Changing a minibinder against a sigma 54 modulation protein

The target was the sigma 54 modulation protein / S30EA ribosomal protein from Chromatiaceae, possibly a single domain of it.

Target sequence: MDQRIKKLINQNAQAIQDSFPGRRYDIQARIAEEFDQLNGHRVRVELIAISPDRQQIMVREAKKKADESIKSAFTSLKSKLRRLGLKRPQQHTTPPVASTVPATST

Starting binder: MRRKEIEVFISPEGHMLFIIRDKETGEYYAFPADRDYDDFEDDDEPITREEAERAIEEFRRRYGQ

Predicted structure:
């Protein structure tokens, strides 16, 4: 059946764990064929990363081929997890001084 | 893969459980992926939904958080 797909999923899931050491994620994937009226057959991949804090991060991709969809979904997941880490950095420095850097982003 | 839905559970250490549902028959299949990729084709025995859910629960208990 899909030995190449199993290996691809395993490799990409391991890359997630390697990219975020100390944040051990359980990963769930759901893969199903879908039919798009405009483009015909597509493979939908949904990924859910579950942190030890029970927060869930979900991404969804649908490409023409299963391997493309898997790669794209894991790339999206990695980007989303990285952005969430930037929102809440780990602190090991002294408490911040009340210096004002005005928020320039909306 | 045409009429199948695949659900994969992956532990932080890379243990994998595949649950496959055949949409035409409603049958389930469960494949642990801690072996090389070659061991499943002759062993396509269907399981019940209850058995699939139990396999997921056991996987989470053994390898999950």
């Amino acid at each position: 059946m899909d030995q190449r797909i199993k290996k691809l999923i395993n490799q990409n899931a391991q890359a997630i764990q390697d990219s975020f050491p100390g944040r051990r994620y359980d990963i769930q994937a759901r893969i199903a064929e879908e039919f798009d009226q405009l483009n015909g057959h597509r493979v939908r991949v949904e990924l859910i990363a579950i942190s030890p804090d029970r927060q869930q991060i979900m991404v969804r991709e649908a490409k023409k081929k299963a391997d493309e969809s898997i790669k794209s979904a894991f790339t999206s997941l990695k980007s989303k997890l990285r952005r969430l880490g930037l929102k809440r950095p780990q602190q090991h420095t002294t408490p911040p001084v009340a210096s004002t850097v005005p928020a320039t982003s909306t | 893969m045409r009429r199948k839905e695949i659900e994969v559970f992956i532990s932080p250490e890379g243990h994998m459980l595949f649950i496959i549902r055949d949409k035409e028959t409603g049958e389930y299949y469960a494949f642990p992926a801690d072996r090389d990729y070659d061991d499943f084709e002759d062993d396509d025995e269907p399981i019940t939904r209850e058995e699939a859910e139990r396999a997921i629960e056991e996987f989470r208990r053994r390898y999950g958080q």

All structures and effects on binding described here were predicted by computer, not measured.

1. Changing Met1 to Leu and Ala33 to Tyr rendered the binder more potent than the starting design, by prediction. In the binder's opening loop, Met1 had only grazed target Glu33, whereas Leu1 rested against target Ala66. On the third strand, Tyr33 reached target Asn10, which the short alanine had not. Either added surface could have helped. This mutant became the reference, the design to build on and compare against.

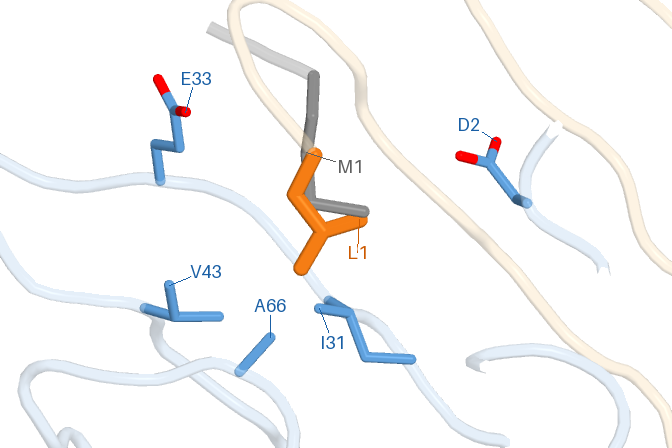
Met1 to Leu near target Ile31, Glu33 and Ala66, with the old side chain gray, the new one orange and target residues blue. Each close-up shows one of several predicted models, with close polar atoms joined by dashes; the text counts only contacts that most of the models share.

2. The binder was changed by Met16 to Leu and Phe31 to Leu, and what followed for predicted binding was impairment. Met16, on the second strand, had spanned Asn10, Ala13 and Gln14 of a target helix, but the shorter leucine kept only Asn10. On the third strand, Leu31 lost the ring's contacts with target Met1 and Lys6. Reduced reach at either position may explain the result, and the reference stayed.

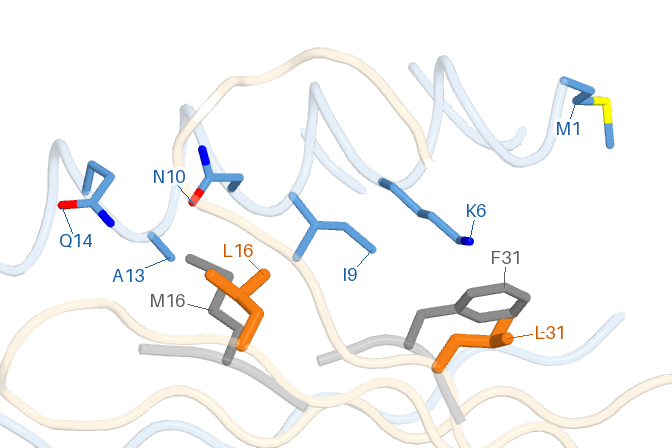
Met16 to Leu and Phe31 to Leu, with target Met1, Lys6, Asn10, Ala13 and Gln14.

3. The Phe31 to Glu mutant probably bound better, according to the model. Glutamate still lay against target Lys6, but also formed a salt bridge with it and a hydrogen bond to the backbone of target Met1. A carboxylate can pair with a lysine's charged tip, which likely made it a better fit than the nonpolar ring. This became the reference.

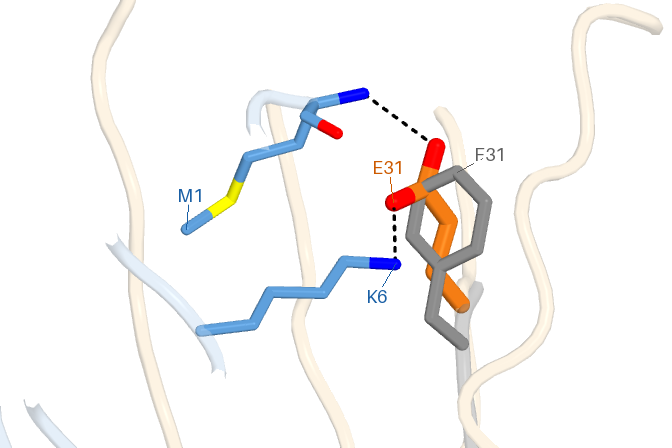
Phe31 to Glu beside target Met1 and Lys6.

4. Under Arg3 to Asn, predicted affinity held steady. This loop residue's backbone hydrogen bond to target Glu33 faded to a passing contact, suggesting that the bond contributed little. The change was not kept.

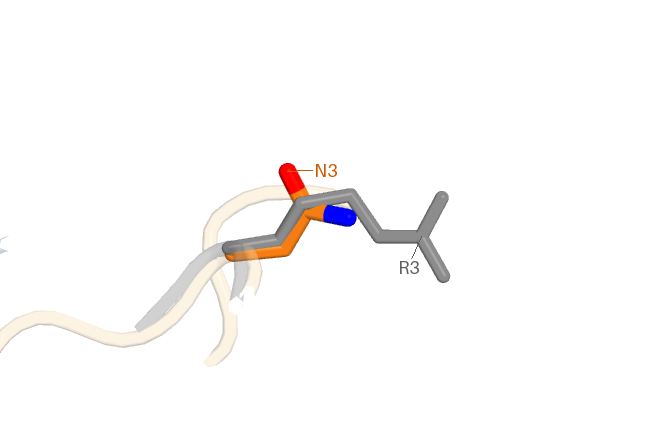
Arg3 to Asn, with no target residue near enough to draw.

5. Adding Tyr33 to Ala and Arg35 to Pro was expected to make binding weaker. Ala33 no longer reached target Asn10, and binder Phe40 lost target Lys7 and Asn10. Loop position 35 was marginal with either side chain, so removing the ring looked the likelier cause, though this pair alone could not show it. Both changes were dropped.

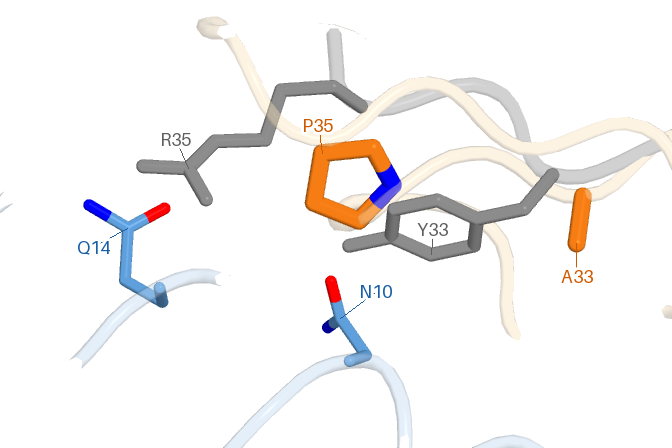
Arg35 to Pro and Tyr33 to Ala near target Asn10 and Gln14.

6. For Val8 to Ala, Ser11 to Leu and Met16 to Leu, the predicted outlook was strongly negative. The binder's first strand paired with a target strand, and Ala8 preserved its backbone hydrogen bonding to target Ala29. It lost valine's side-chain contacts with target Ile9 and Ala29, however, plausibly leaving a hydrophobic gap. Leu11 met target Asp26 and Leu16 retained target Asn10. The causes could not be separated, and the reference stood.

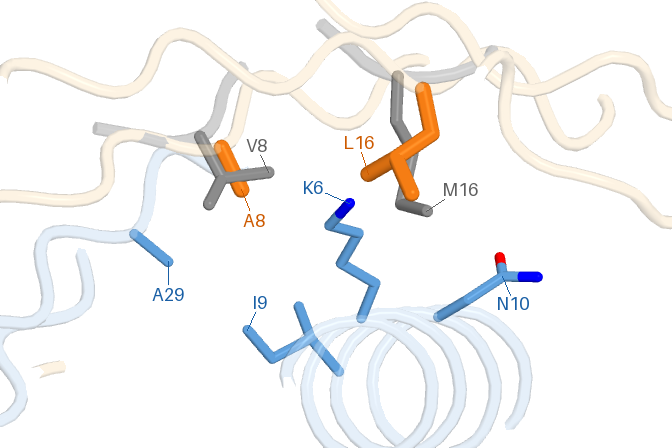
Val8 to Ala and Met16 to Leu, with target Lys6, Ile9, Asn10 and Ala29.

7. Changing Leu1 to Phe and Ile20 to Leu rendered the binder less potent in the prediction. Phe1 added target Ile5 to its neighbors, but Leu20, on the second strand, nearly lost target Met1. Binder Phe40 also let go of target Lys6, Lys7 and Asn10. Those losses may have outweighed the larger ring's gain, and neither change was kept.

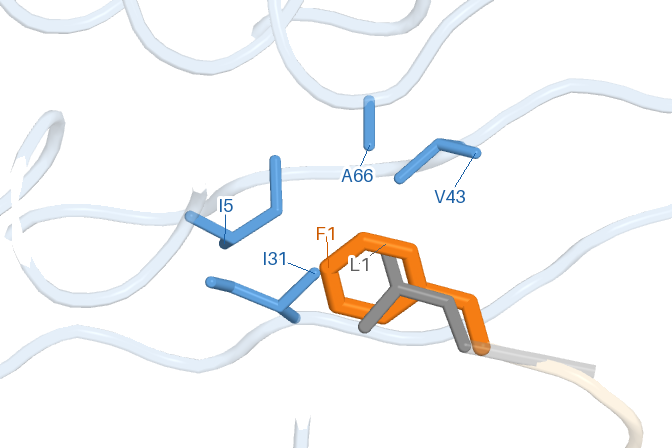
Leu1 to Phe among target Ile5, Ile31, Val43 and Ala66.

8. The binder was changed by Arg2 to Phe, Val8 to Ile and Met16 to Gly, and severe impairment of predicted binding followed. Position 2 stayed peripheral, and Ile8 added contact with target Ile31. Gly16 lost target Asn10, while binder Ile10 lost its side-chain contact with target Ile27. Glycine offers no side chain and tends to destabilize strands, making it a plausible but unproven cause. The reference remained.

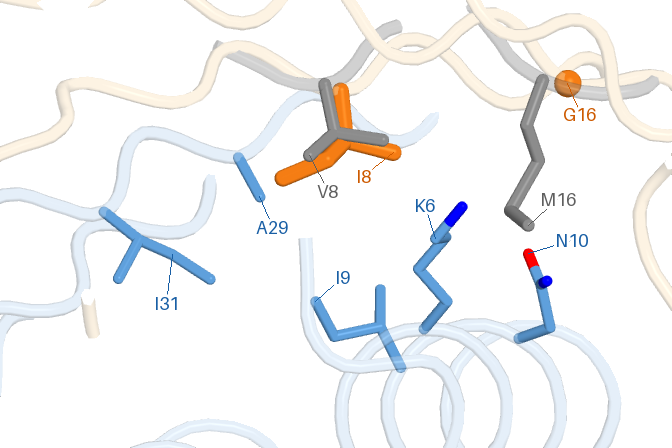
Val8 to Ile and Met16 to Gly, with target Ile9, Asn10, Ala29 and Ile31.

9. The mutant with Ser11 to Tyr and Glu41 to Tyr probably bound far worse, as modelled. Tyr11 leaned on target Asp26, while Tyr41, on the fourth strand, lost a backbone hydrogen bond to target Lys6. Binder Leu1 and Val8 also lost hydrophobic contacts, so the bulky rings may have shifted how the binder sat. The mutant was discarded.

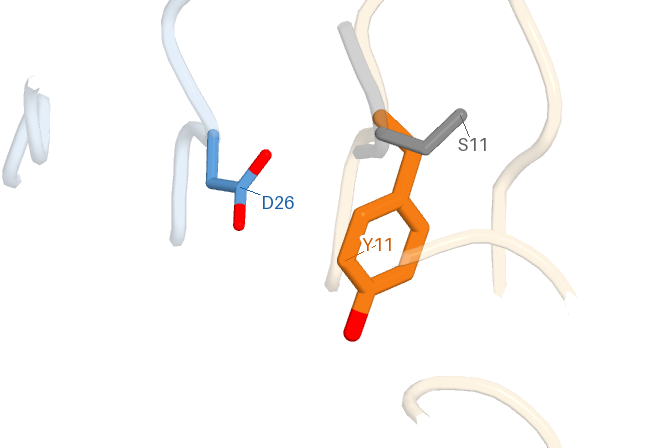
Ser11 to Tyr beside target Asp26.

10. Under Arg2 to Thr and Phe9 to Tyr, computed affinity was about unchanged. Thr2 made a backbone hydrogen bond to target Glu33. On the first strand, Tyr9 lay against target Gln28 as phenylalanine had, so its hydroxyl apparently added little. The reference was retained.

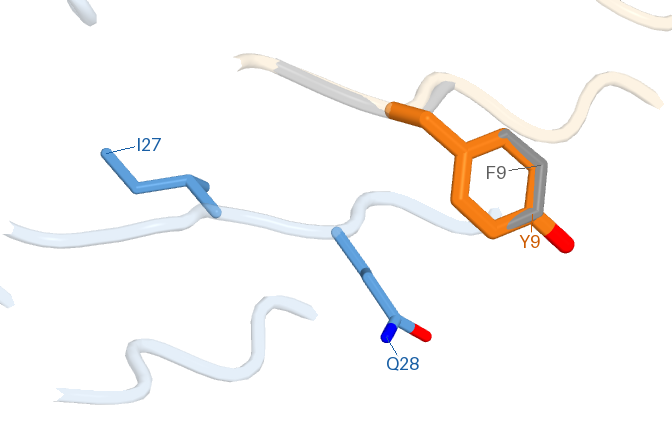
Phe9 to Tyr near target Ile27 and Gln28.

11. Adding Lys4 to Tyr was predicted to make binding much weaker. Both side chains, at the start of the first strand, only skimmed the target around Ile31 and Ala32, so local contacts did not explain the drop. Binder Leu1 lost target Ile31 and binder Phe40 lost target Lys7 and Asn10, hinting at an indirect effect. Lys4 stayed.

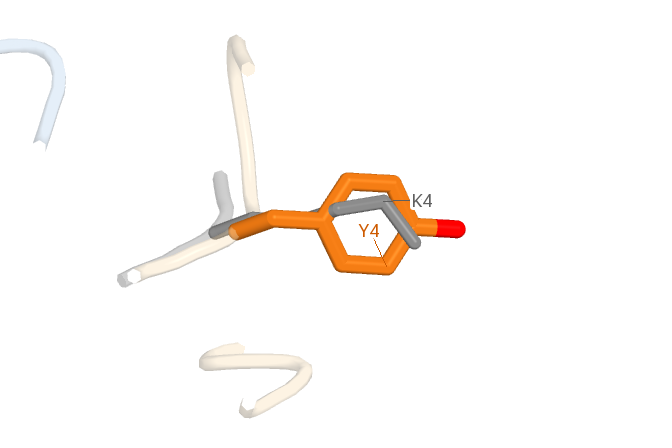
Lys4 to Tyr, with no target residue within drawing range.

12. For Ile10 to Glu, the modelled binding outlook was very poor. This first-strand residue kept its backbone pairing with target Ile27 but lost its side-chain contacts with target Ala13 and Ile27. Unlike position 31, this spot was nonpolar, and a carboxylate probably could not fill it favorably. Ile10 was retained.

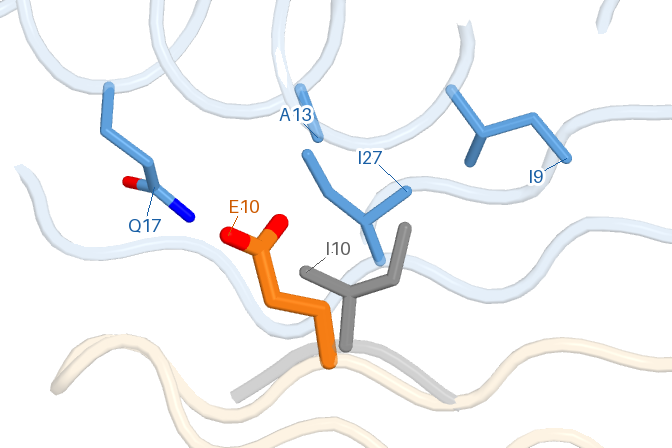
Ile10 to Glu, with target Ile9, Ala13, Gln17 and Ile27.

13. Changing Tyr37 to Met, Asp43 to Ser and Gln65 to Asn rendered the binder more potent, by prediction. Loop positions 37 and 43 had no lasting target contact before or after. The terminal Asn65 kept glutamine's contacts and added hydrogen bonds to the side chains of target Arg24 and Asp26. The shorter amide may have been better placed, although indirect help from the other changes remained possible. All three entered the reference.

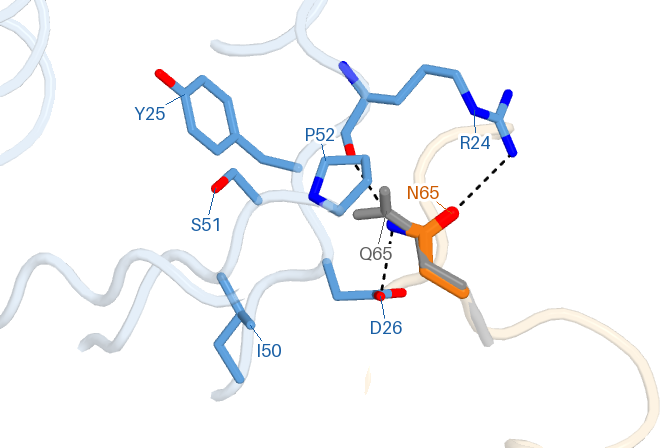
Gln65 to Asn near target Arg24, Tyr25, Asp26 and Pro52.

14. The binder was changed by Val8 to Ile, Pro12 to Ala and Glu31 to Ser, with predicted binding impaired as a result. Ile8 again reached target Ile31. Ala12, in the loop after the first strand, gained a backbone hydrogen bond to target Asp26 but lost proline's snug contact with target Tyr25 and Asp26. Ser31 hydrogen-bonded to target Lys6 but gave up the salt bridge and the bond to target Met1, consistent with charge mattering there. None was kept.

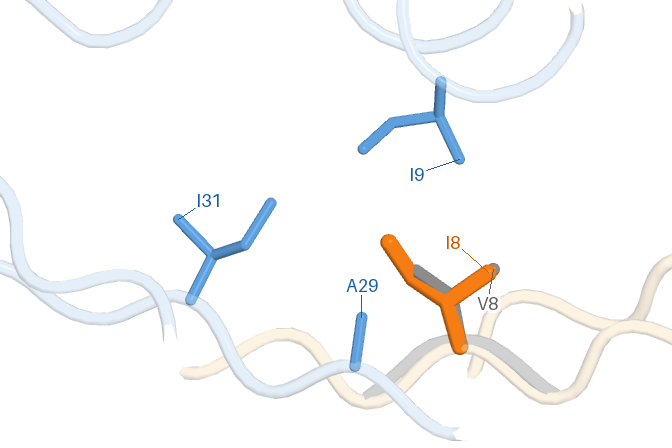
Val8 to Ile among target Ile9, Ala29 and Ile31.

15. The Arg35 to Pro mutant probably bound about equally in the model. Only a glancing contact with target Gln14 disappeared at this position, while gains and losses elsewhere seemingly balanced. Although the reference had since changed, this pointed to Tyr33 to Ala as the harmful change in mutant 5. Arg35 stayed.

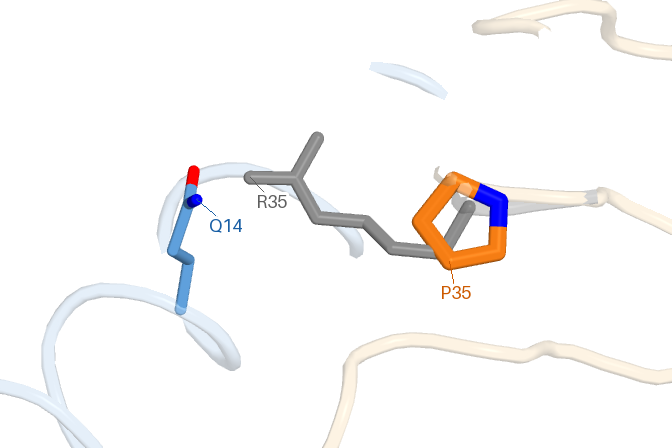
Arg35 to Pro near target Gln14.

16. Under Glu24 to Arg and Glu57 to Arg, expected affinity held level. Neither the loop position nor the helix position engaged the target, which probably explains why reversing their charges mattered so little. The reference was unchanged.

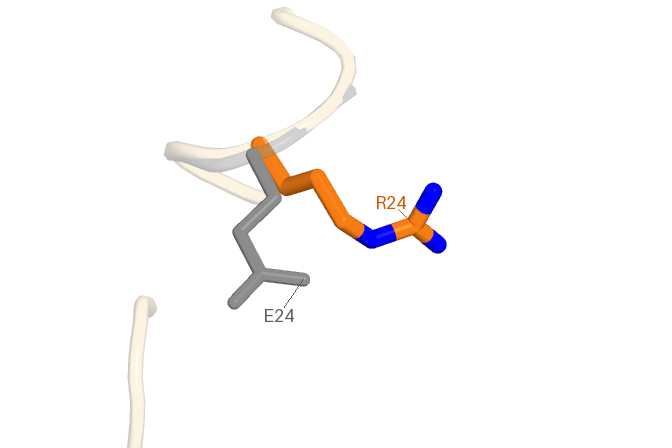
Glu24 to Arg, with no target residue close enough to show.

17. Adding Ile6 to Met, Val8 to Leu and Gly14 to Ser was expected to weaken binding greatly. The first strand's backbone pairing survived, but Met6 lost target Met1 and Leu8 lost side-chain contact with target Ala29. Binder Phe18, Ile20 and Glu31 also parted from target Met1, while Ser14 gained a hydrogen bond to target Gln14. The original beta-branched residues, which favor strands, may have seated the binder better. The reference stood.

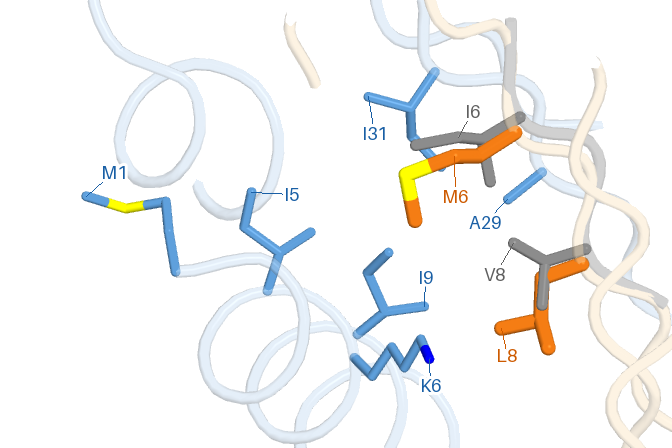
Val8 to Leu and Ile6 to Met, with target Met1, Ile9, Ala29 and Ile31.

18. For Ile10 to Phe, Ser11 to His and Pro12 to Asn, the computed outlook was sharply negative. Phe10 reached farther, adding target Gln14 and Gln17, and His11 remained marginal. Asn12 lost target Tyr25 and Asp26, and binder Glu31 lost its hydrogen bond to target Met1. An oversized ring or a loosened loop could have been responsible. The mutant was set aside.

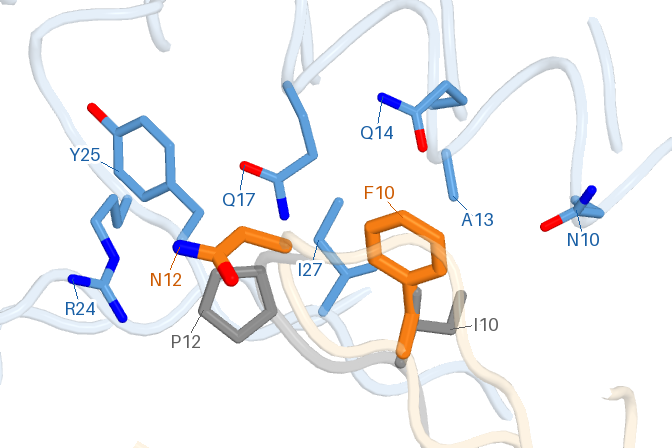
Ile10 to Phe and Pro12 to Asn, with target Ala13, Gln14, Gln17, Arg24, Tyr25 and Ile27.

The best design was mutant 13, carrying Leu1, Glu31, Tyr33, Met37, Ser43 and Asn65. It was predicted to bind far better than the start, with a confidently modelled interface.

Final binder: LRRKEIEVFISPEGHMLFIIRDKETGEYYAEPYDRDMDDFEDSDEPITREEAERAIEEFRRRYGN

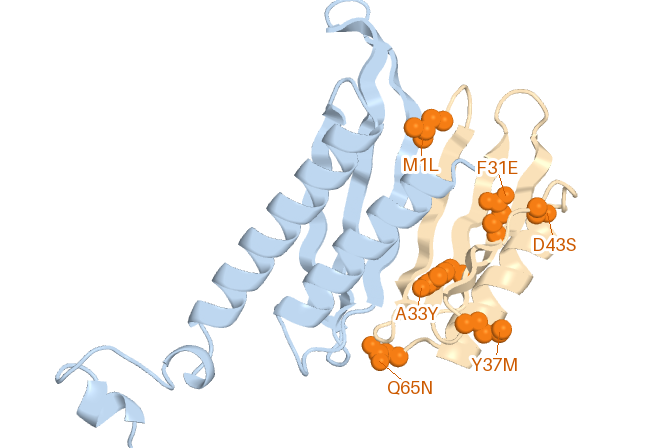
The final complex, with the target pale blue, the binder pale orange and side chains that differ from the start as orange spheres.

The predictions favored a binder strand whose Ile6, Val8 and Ile10 paired through the backbone with target Ile31, Ala29 and Ile27, their compact, branched side chains meeting target Met1, Ile9 and Ala13. Along the target helix, they favored an acidic side chain at binder position 31 for Lys6, with the binder's Met16, Phe18, Tyr33 and Phe40 covering the stretch from Lys6 to Asn10. At the edges, binder Leu1 suited target Ala66, while binder Pro12 and Asn65 suited the target's Arg24 to Asp26 segment.

The clearest changes to avoid were a carboxylate at binder position 10 and tyrosine at position 4. Mutants that replaced Val8 or Met16, or enlarged Ser11, also consistently fared worse, though always with other changes present. Binder positions 2, 3, 9, 24, 35 and 57 tolerated the replacements in the neutral mutants, with no predicted gain.